Tuning a minibinder against a cyanobacterial ISAs1 family transposase

A phenylalanine on one of the target's strands is the landmark of this site, in a surface that also offers aliphatic side chains, a tyrosine and a pair of arginines. The target is an ISAs1 family transposase from Cyanophyceae, possibly just one domain of it, and the binder is a helical protein of 64 residues. Every structure and every effect on binding here comes from computation, not experiment.

Target sequence: MVKSGNDYLAALKGNQPNLFKDVQKNFKPEFTFKQINKGHGRIEKRHVSICQNLDSIRPWPGLTTLIQVKSERQVFTHNVIEVTTETRYYISSLS

Starting binder: QESSDTYEGAREALDEFKRRAENSGIDASDLVQAAEKLLEQAKNNPGKLKILLIALKVMLAEAQ

Here is the predicted structure of the unmutated complex.
């Protein structure tokens, strides 16, 4: 979790299950940024989406912004492409 | 004005992301170029600068 005395940006995990379910169900991207990283034998694609519409999200201290990160990772080894995907969420008081 | 303060925050976040990408040996030049362009296009728009700043801070968190 990244924080200062005034703001936070924290990964949302299953340890807040009701908030996590609200966000998973109701996230609607308003802005999306695409990131492509290339390394030796790897391509990583990320879509970072931001939602500041908190309709259907339970009240939470300081919460203003929801973030979704969808990642796709392609690994190339000896003519094989392995593709994995992941979705992560963050919550933030940054507005 | 308010947009110039937010611009400085977004610039610093982008510069930090550039430093981390270079130190990790990751080629993020396409992303950096796109972020530079958006940063300049949003220079006088505080709402867009704040959104870009949030995105940059998330990208920094993902790079750890």
């Amino acid at each position: 979790m990244v924080k200062s005395g005034n703001d936070y940006l924290a990964a949302l995990k299953g340890n807040q299950p009701n908030l996590f379910k609200d966000v998973q169900k109701n996230f609607k991207p308003e802005f999306t940024f695409k990131q492509i990283n290339k390394g030796h034998g790897r391509i990583e694609k990320r879509h970072v989406s931001i939602c500041q519409n908190l309709d259907s999200i339970r009240p939470w201290p300081g919460l203003t912004t929801l973030i979704q990160v969808k990642s796709e990772r392609q690994v190339f080894t000896h003519n094989v492409i392995e593709v994995t995907t992941e979705t992560r969420y963050y919550i933030s008081s940054l507005s | 004005q308010e947009s110039s303060d937010t611009y400085e925050g977004a610039r610093e976040a982008l510069d930090e992301f550039k430093r981390r990408a270079e130190n990790s040996g990751i080629d993020a030049s396409d992303l950096v170029q796109a972020a530079e362009k958006l940063l300049e296009q949003a220079k006088n728009n505080p709402g867009k600068l704040k959104i870009l700043l949030i995105a940059l801070k998330v990208m920094l968190a993902e790079a750890q």

Each variant is built on and compared with the working design, meaning the best so far. Changes are always in the binder, and the residues they contact are the target's.

Variant 1. The changes are p.Lys57Gly, p.Met59Asn and p.Glu62Lys, all in helix 3. Lys57 touches target Leu94, Met59 touches Phe33 and Val48, and Glu62 forms salt bridges with Arg46 and Arg88, hydrogen-bonds to Tyr90 and rests against Val69. For this trio, the model expects binding to fall sharply. No reliable pose emerges. A positive charge facing two arginines is a suspect, but so are a helix-weakening glycine and the loss of a nonpolar side chain.

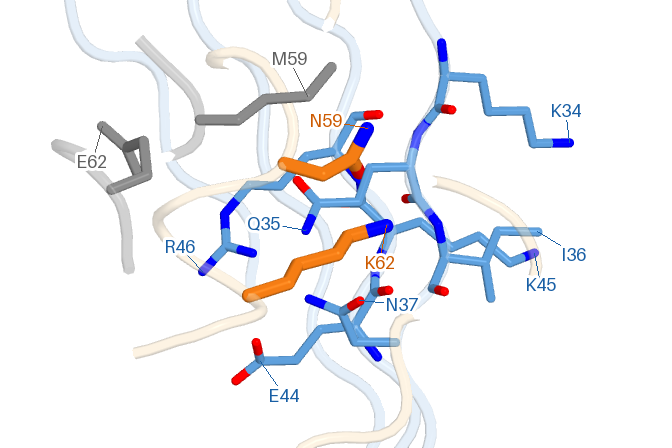
The p.Glu62Lys and p.Met59Asn changes, laid onto the earlier pose near target Gln35 and Arg46, with old side chains gray, new ones orange and target residues blue. Each close-up shows one of several predicted models, with close polar atoms joined by dashes; only those that persist from model to model count as bonds in the text.

Variant 2. This combines p.Ile51Val, p.Ile54Thr and p.Met59Trp. Ile51 contacts target Phe31, Phe33 and Ile50; Ile54 contacts Ile50, Thr65, Ile67 and Leu94; Met59 contacts Phe33 and Val48. Together, the changes greatly lower predicted affinity. The binder cannot be placed with confidence. Shrinking two isoleucines while adding a bulky ring may spoil the hydrophobic fit, though no single change can be blamed.

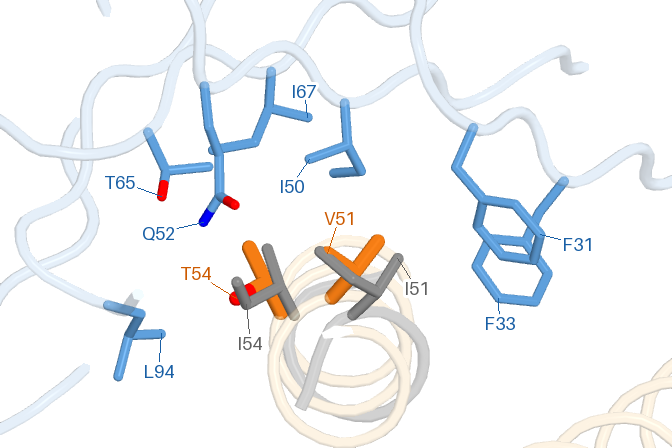
The p.Ile54Thr and p.Ile51Val changes beside target Phe33, Ile50, Ile67 and Leu94.

Variant 3. Here p.Glu62Ile alone replaces the glutamate that pairs with target Arg46 and Arg88 and hydrogen-bonds to Tyr90. In simulations of the complex, this variant is predicted to bind less favorably than the working design. Its pose is uncertain. Isoleucine can make neither salt bridges nor side-chain hydrogen bonds, which probably accounts for the loss.

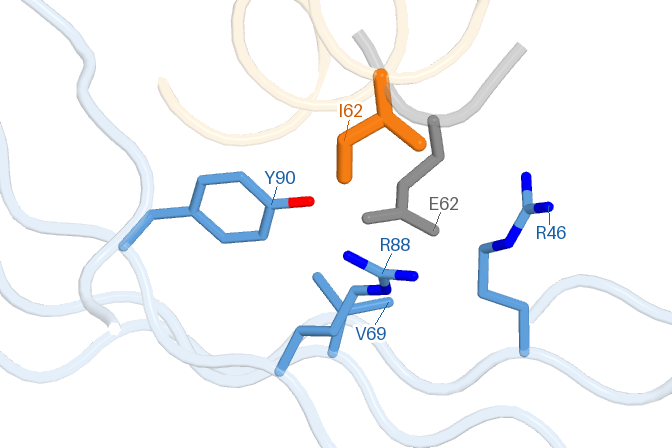
The p.Glu62Ile change among target Arg46, Val69, Arg88 and Tyr90.

Variant 4. The change p.Glu62Gln swaps the same arginine-bound carboxylate for an amide. The model expects binding to drop steeply. Again there is no dependable pose. Glutamine keeps the shape and can still hydrogen-bond, so the negative charge seems to be what counts. Why it fares worse than isoleucine is unclear.

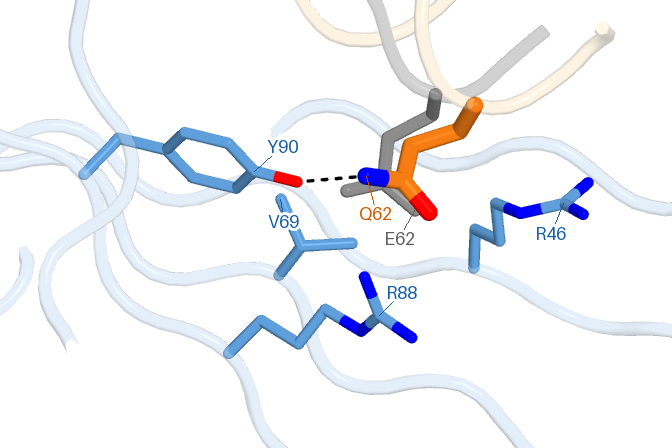
The p.Glu62Gln change facing target Arg46, Arg88 and Tyr90.

Variant 5. With p.Val58Met, the position tested is a helix 3 valine nestled among target Leu9, Val48, Ile67 and Tyr90. The change cuts predicted affinity severely. The model settles on no trustworthy arrangement. Methionine is also hydrophobic but longer, suggesting that this spot has little spare room.

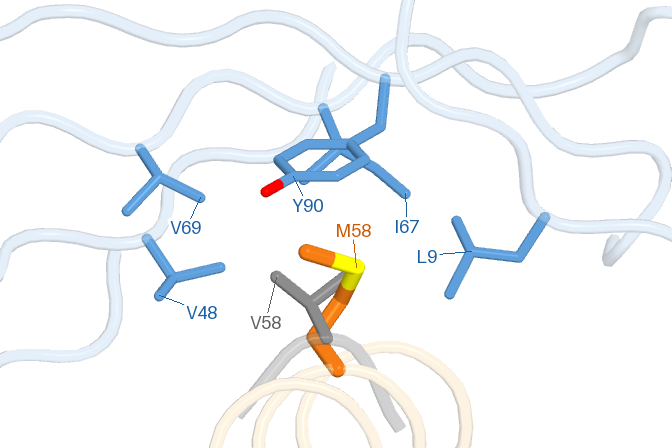
The p.Val58Met change near target Leu9, Val48, Ile67 and Tyr90.

Variant 6. In helix 3, p.Ala55Val enlarges a residue that touches only target Phe33. The variant is predicted to bind more favorably and becomes the working design. Val55 reaches target Phe31, Val48 and Ile50 as well as Phe33, so its extra methyl groups probably fill a nonpolar gap. Other contacts shift: binder Ile51 leaves Phe33, for instance, and binder Met59 now meets Arg46.

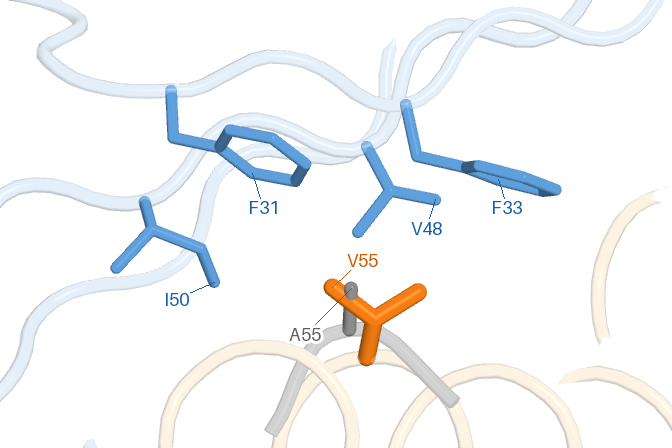
The p.Ala55Val change beside target Phe31, Phe33, Val48 and Ile50.

Variant 7. This pairs p.Leu31Phe with p.Met59Leu. Leu31, in helix 2, touches target Phe33 and Gln35, while Met59 lies against Arg46. For the pair, the model expects binding to rise substantially, and both are carried forward. Binder Phe31 sits on Gln35, and Leu59 on Gln35 and Val48. Elsewhere, binder Phe17 also reaches Gln35, Ser24 gains a backbone hydrogen bond to target His40, and Ile26 regains contact with Asn37. Closer packing around Gln35 is a plausible reason, but the credit cannot be divided.

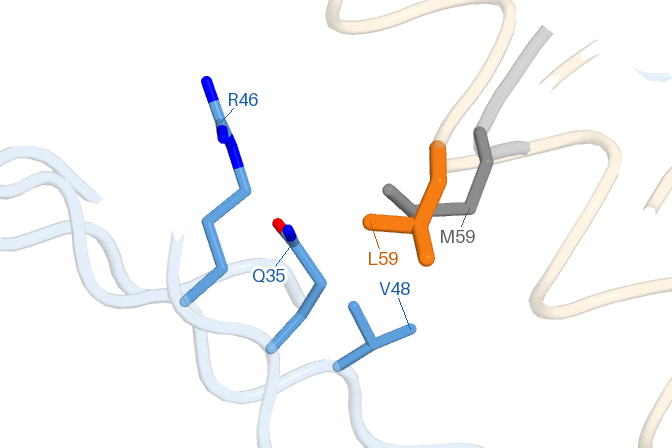
The p.Met59Leu change near target Gln35, Arg46 and Val48.

Variant 8. The change p.Asp27Met alters a loop residue that leans on target Lys38 and shares a backbone-to-backbone hydrogen bond with it. Predicted affinity goes down. Met27 keeps the hydrogen bond but loses the packing. Aspartate may suit the nearby positive charge or the loop's shape better, although no salt bridge is seen.

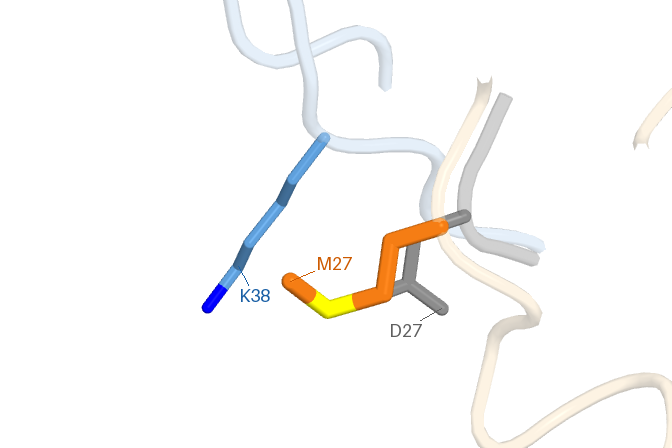
The p.Asp27Met change next to target Lys38.

Variant 9. Next, p.Leu59Asp puts an acid where leucine contacts target Gln35 and Val48. In simulations, this variant is predicted to bind far less favorably than the working design. Asp59 gains a hydrogen bond to Gln35 and a salt bridge with Arg46, but leaves Val48, and binder Phe17, Ile51 and Val55 each lose a contact. The new polar bonds apparently cannot repay the lost packing and the cost of taking a charge out of water.

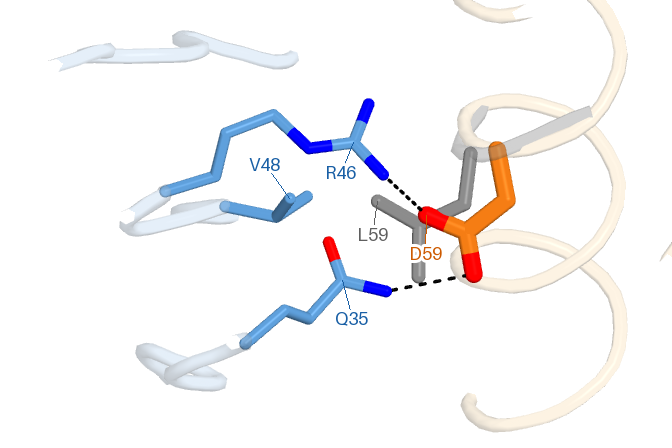
The p.Leu59Asp change among target Gln35, Arg46 and Val48.

Variant 10. With p.Val58Tyr, an aromatic ring replaces the valine now touching target Leu9, Ile67 and Tyr90. The model expects binding to fall a long way. It finds no convincing pose. As with methionine, the likely trouble is too much side chain for the space.

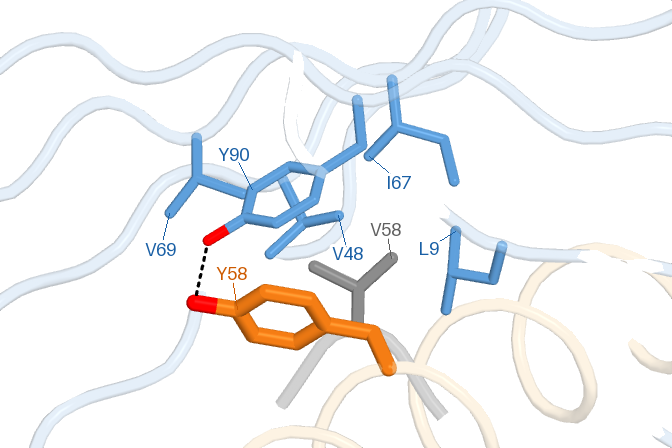
The p.Val58Tyr change near target Leu9, Ile67 and Tyr90.

Variant 11. The changes are p.Gln1Leu, p.Lys57Leu and p.Ala61Lys. Gln1 has no lasting target contact, Lys57 touches Leu94, and Ala61 touches Tyr90. This set leaves predicted affinity about level and is not kept. Leu1 stays free, Leu57 only grazes target Leu9 and Leu94, and Lys61 contacts Leu9 and Tyr90. These positions may be tolerant, or small effects may cancel.

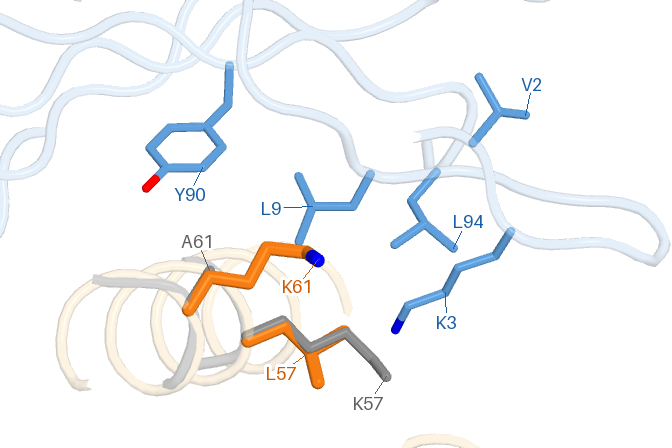
The p.Ala61Lys and p.Lys57Leu changes near target Leu9, Tyr90 and Leu94.

Variant 12. Three alanines grow through p.Ala34Tyr, p.Ala61Ile and p.Ala63Leu. Only Ala61 has a steady contact, with target Tyr90. Computed binding is more favorable for this variant, so all three join the working design. Ile61 contacts Leu9 and Tyr90, while Tyr34 brushes Phe33 and Leu63 brushes Asn37. Binder Lys57 picks up Leu9, and Glu62 stops packing against Tyr90 but keeps its hydrogen bond. Extra coverage around the edges may explain the gain, though no change is isolated.

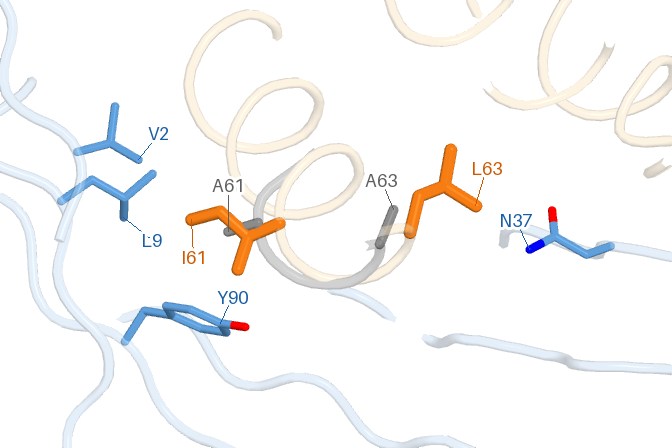
The p.Ala61Ile and p.Ala63Leu changes near target Leu9, Asn37 and Tyr90.

Variant 13. This combines p.Asp27Ser, p.Ala28Leu and p.Phe31Met. Asp27 has its backbone bond and packing with target Lys38, Ala28 skims Gln35, Ile36 and Asn37, and binder Phe31 rests on Gln35. The model expects binding to fall. Ser27 retains only the backbone bond, Leu28 still just skims, and Met31 touches Phe33 and Gln35. Binder Tyr34, Ala35 and Leu52 gain contacts, while Phe17 and Ile51 lose some. Removing the aspartate would fit variant 8, but losing the ring could matter too.

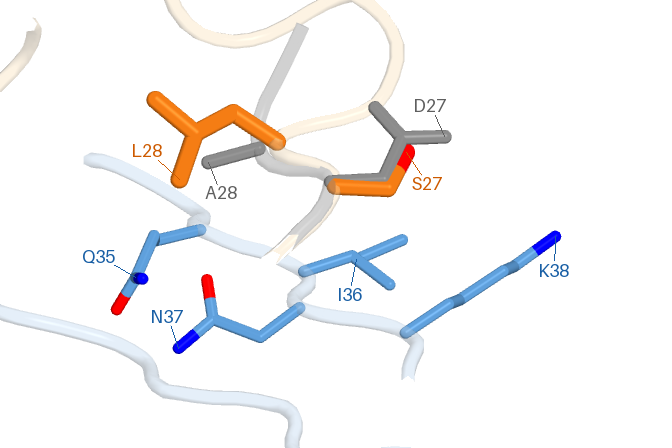
The p.Asp27Ser and p.Ala28Leu changes along target Gln35, Ile36, Asn37 and Lys38.

Variant 14. Here p.Leu38Ile accompanies p.Glu62Phe. Binder Leu38, in helix 2, packs against target Phe33, and Glu62 holds Arg46, Arg88 and Tyr90. The pair lowers predicted affinity greatly. Ile38 hardly reaches Phe33, and Phe62 lies against Arg46, Val69, Arg88 and Tyr90 without salt bridges or a hydrogen bond. Filling the space seems no substitute for charge, though the change at 38 may contribute.

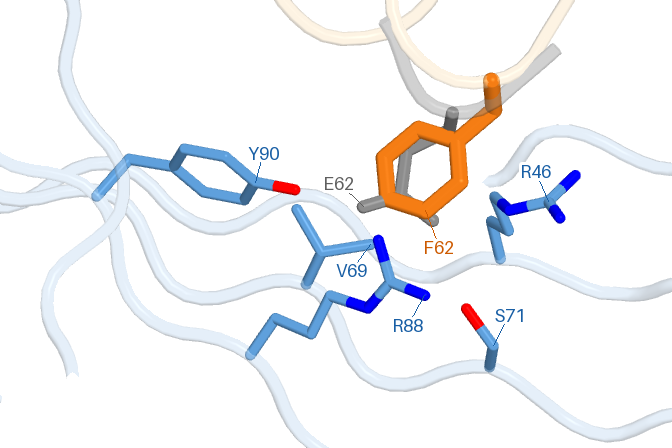
The p.Glu62Phe change among target Arg46, Val69, Arg88 and Tyr90.

Variant 15. The change p.Glu2Ser affects a helix 1 residue with no persistent target contact. In simulations, the variant is predicted to bind about as favorably as the working design, which stays in place. Ser2 makes no steady contact either, as suits a position away from the interface.

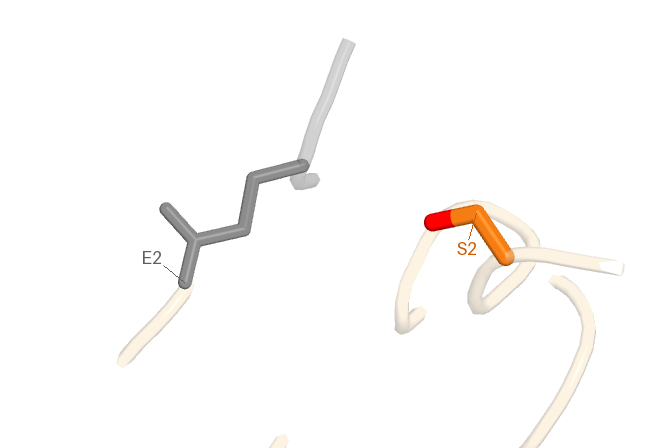
The p.Glu2Ser change, with the old binder laid onto the new pose and no target residue close enough to draw.

Variant 16. With p.Ile26Tyr, a loop residue touching target Asn37 becomes aromatic. The model expects binding to hold, and the change is not adopted. Tyr26 spreads across Asn37, Lys38, Gly39, His40 and Glu44 and hydrogen-bonds to Glu44, while binder Asp27 stops packing on Lys38. That trade, or competition from water, may offset the added contacts.

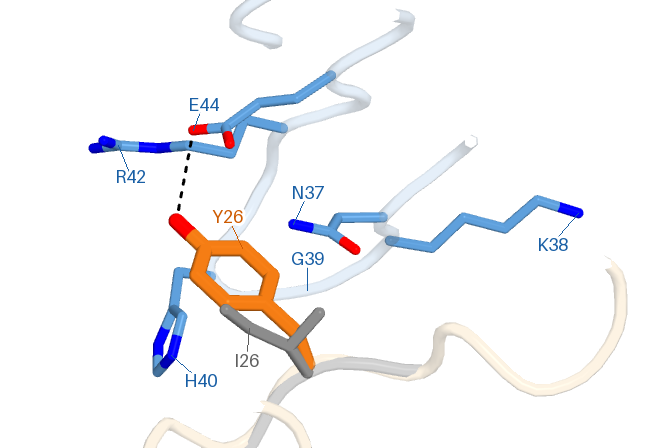
The p.Ile26Tyr change beside target Asn37, Lys38, His40 and Glu44.

Variant 17. This pairs p.Ile26Pro, at the contact with target Asn37, and p.Glu62Ala, at the salt bridges with Arg46 and Arg88. Predicted affinity drops heavily. Neither new residue keeps a steady contact, and the backbone bonds from binder Ser24 to His40 and Asp27 to Lys38 disappear. Proline may distort the loop, adding to the probable cost of losing the carboxylate.

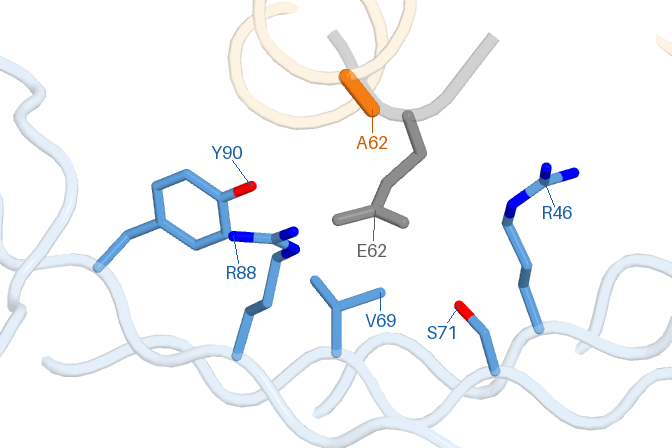
The p.Glu62Ala change near target Arg46, Arg88 and Tyr90.

Variant 18. The changes are p.Ile26Tyr and p.Ile61Lys, where Ile26 touches target Asn37 and Ile61 touches Leu9 and Tyr90. The variant is expected to bind about as well as the working design and does not replace it. Tyr26 again covers the stretch from Asn37 to His40, now hydrogen-bonding to Arg42 and Glu44, and Lys61 keeps both of isoleucine's partners. Since Tyr26 alone is neutral, lysine's hydrocarbon stem seems to stand in adequately at 61.

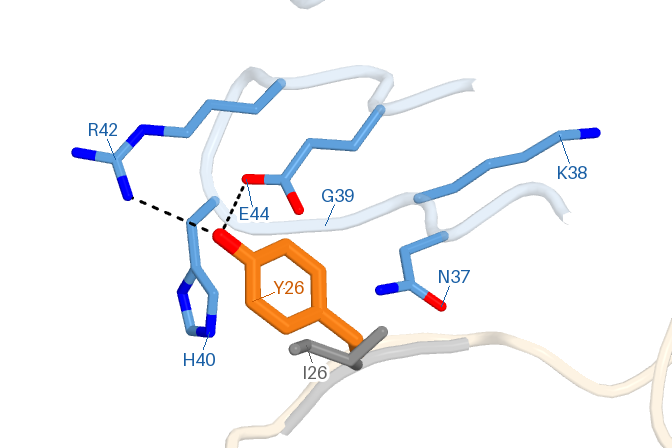
The p.Ile26Tyr change near target Asn37, His40, Arg42 and Glu44.

The best design overall is variant 12, which carries p.Leu31Phe, p.Ala34Tyr, p.Ala55Val, p.Met59Leu, p.Ala61Ile and p.Ala63Leu. It is predicted to bind far better than the starting binder, with a confidently modelled interface.

Final binder: QESSDTYEGAREALDEFKRRAENSGIDASDFVQYAEKLLEQAKNNPGKLKILLIVLKVLLIELQ

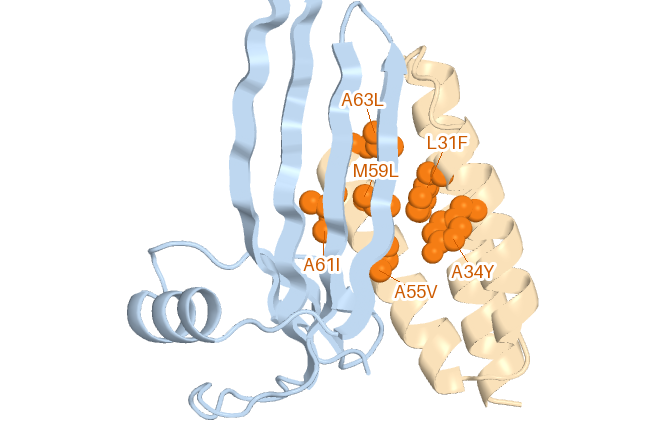
The whole final complex, with the target pale blue, the binder pale orange and side chains that differ from the start as orange spheres.

So what does this target want? The predictions favor a closely fitted nonpolar face on helix 3 with one well-placed acid. Binder Glu62 meets target Arg46, Arg88 and Tyr90, and every variant lacking it fares worse. Compact valines suit 55, against target Phe33, Val48 and Ile50, and 58, against Leu9, Ile67 and Tyr90. Binder Ile51 and Ile54 extend that face, though neither is tested alone. Leucine at 59 together with phenylalanine at 31 is favored around target Gln35, as is aspartate at 27 beside target Lys38. Position 61 accepts isoleucine or lysine, and 26 isoleucine or tyrosine.

The predictions argue against removing the charge at 62, lengthening the side chain at 58, or trading packing at 59 for an acid, even one that makes a new salt bridge.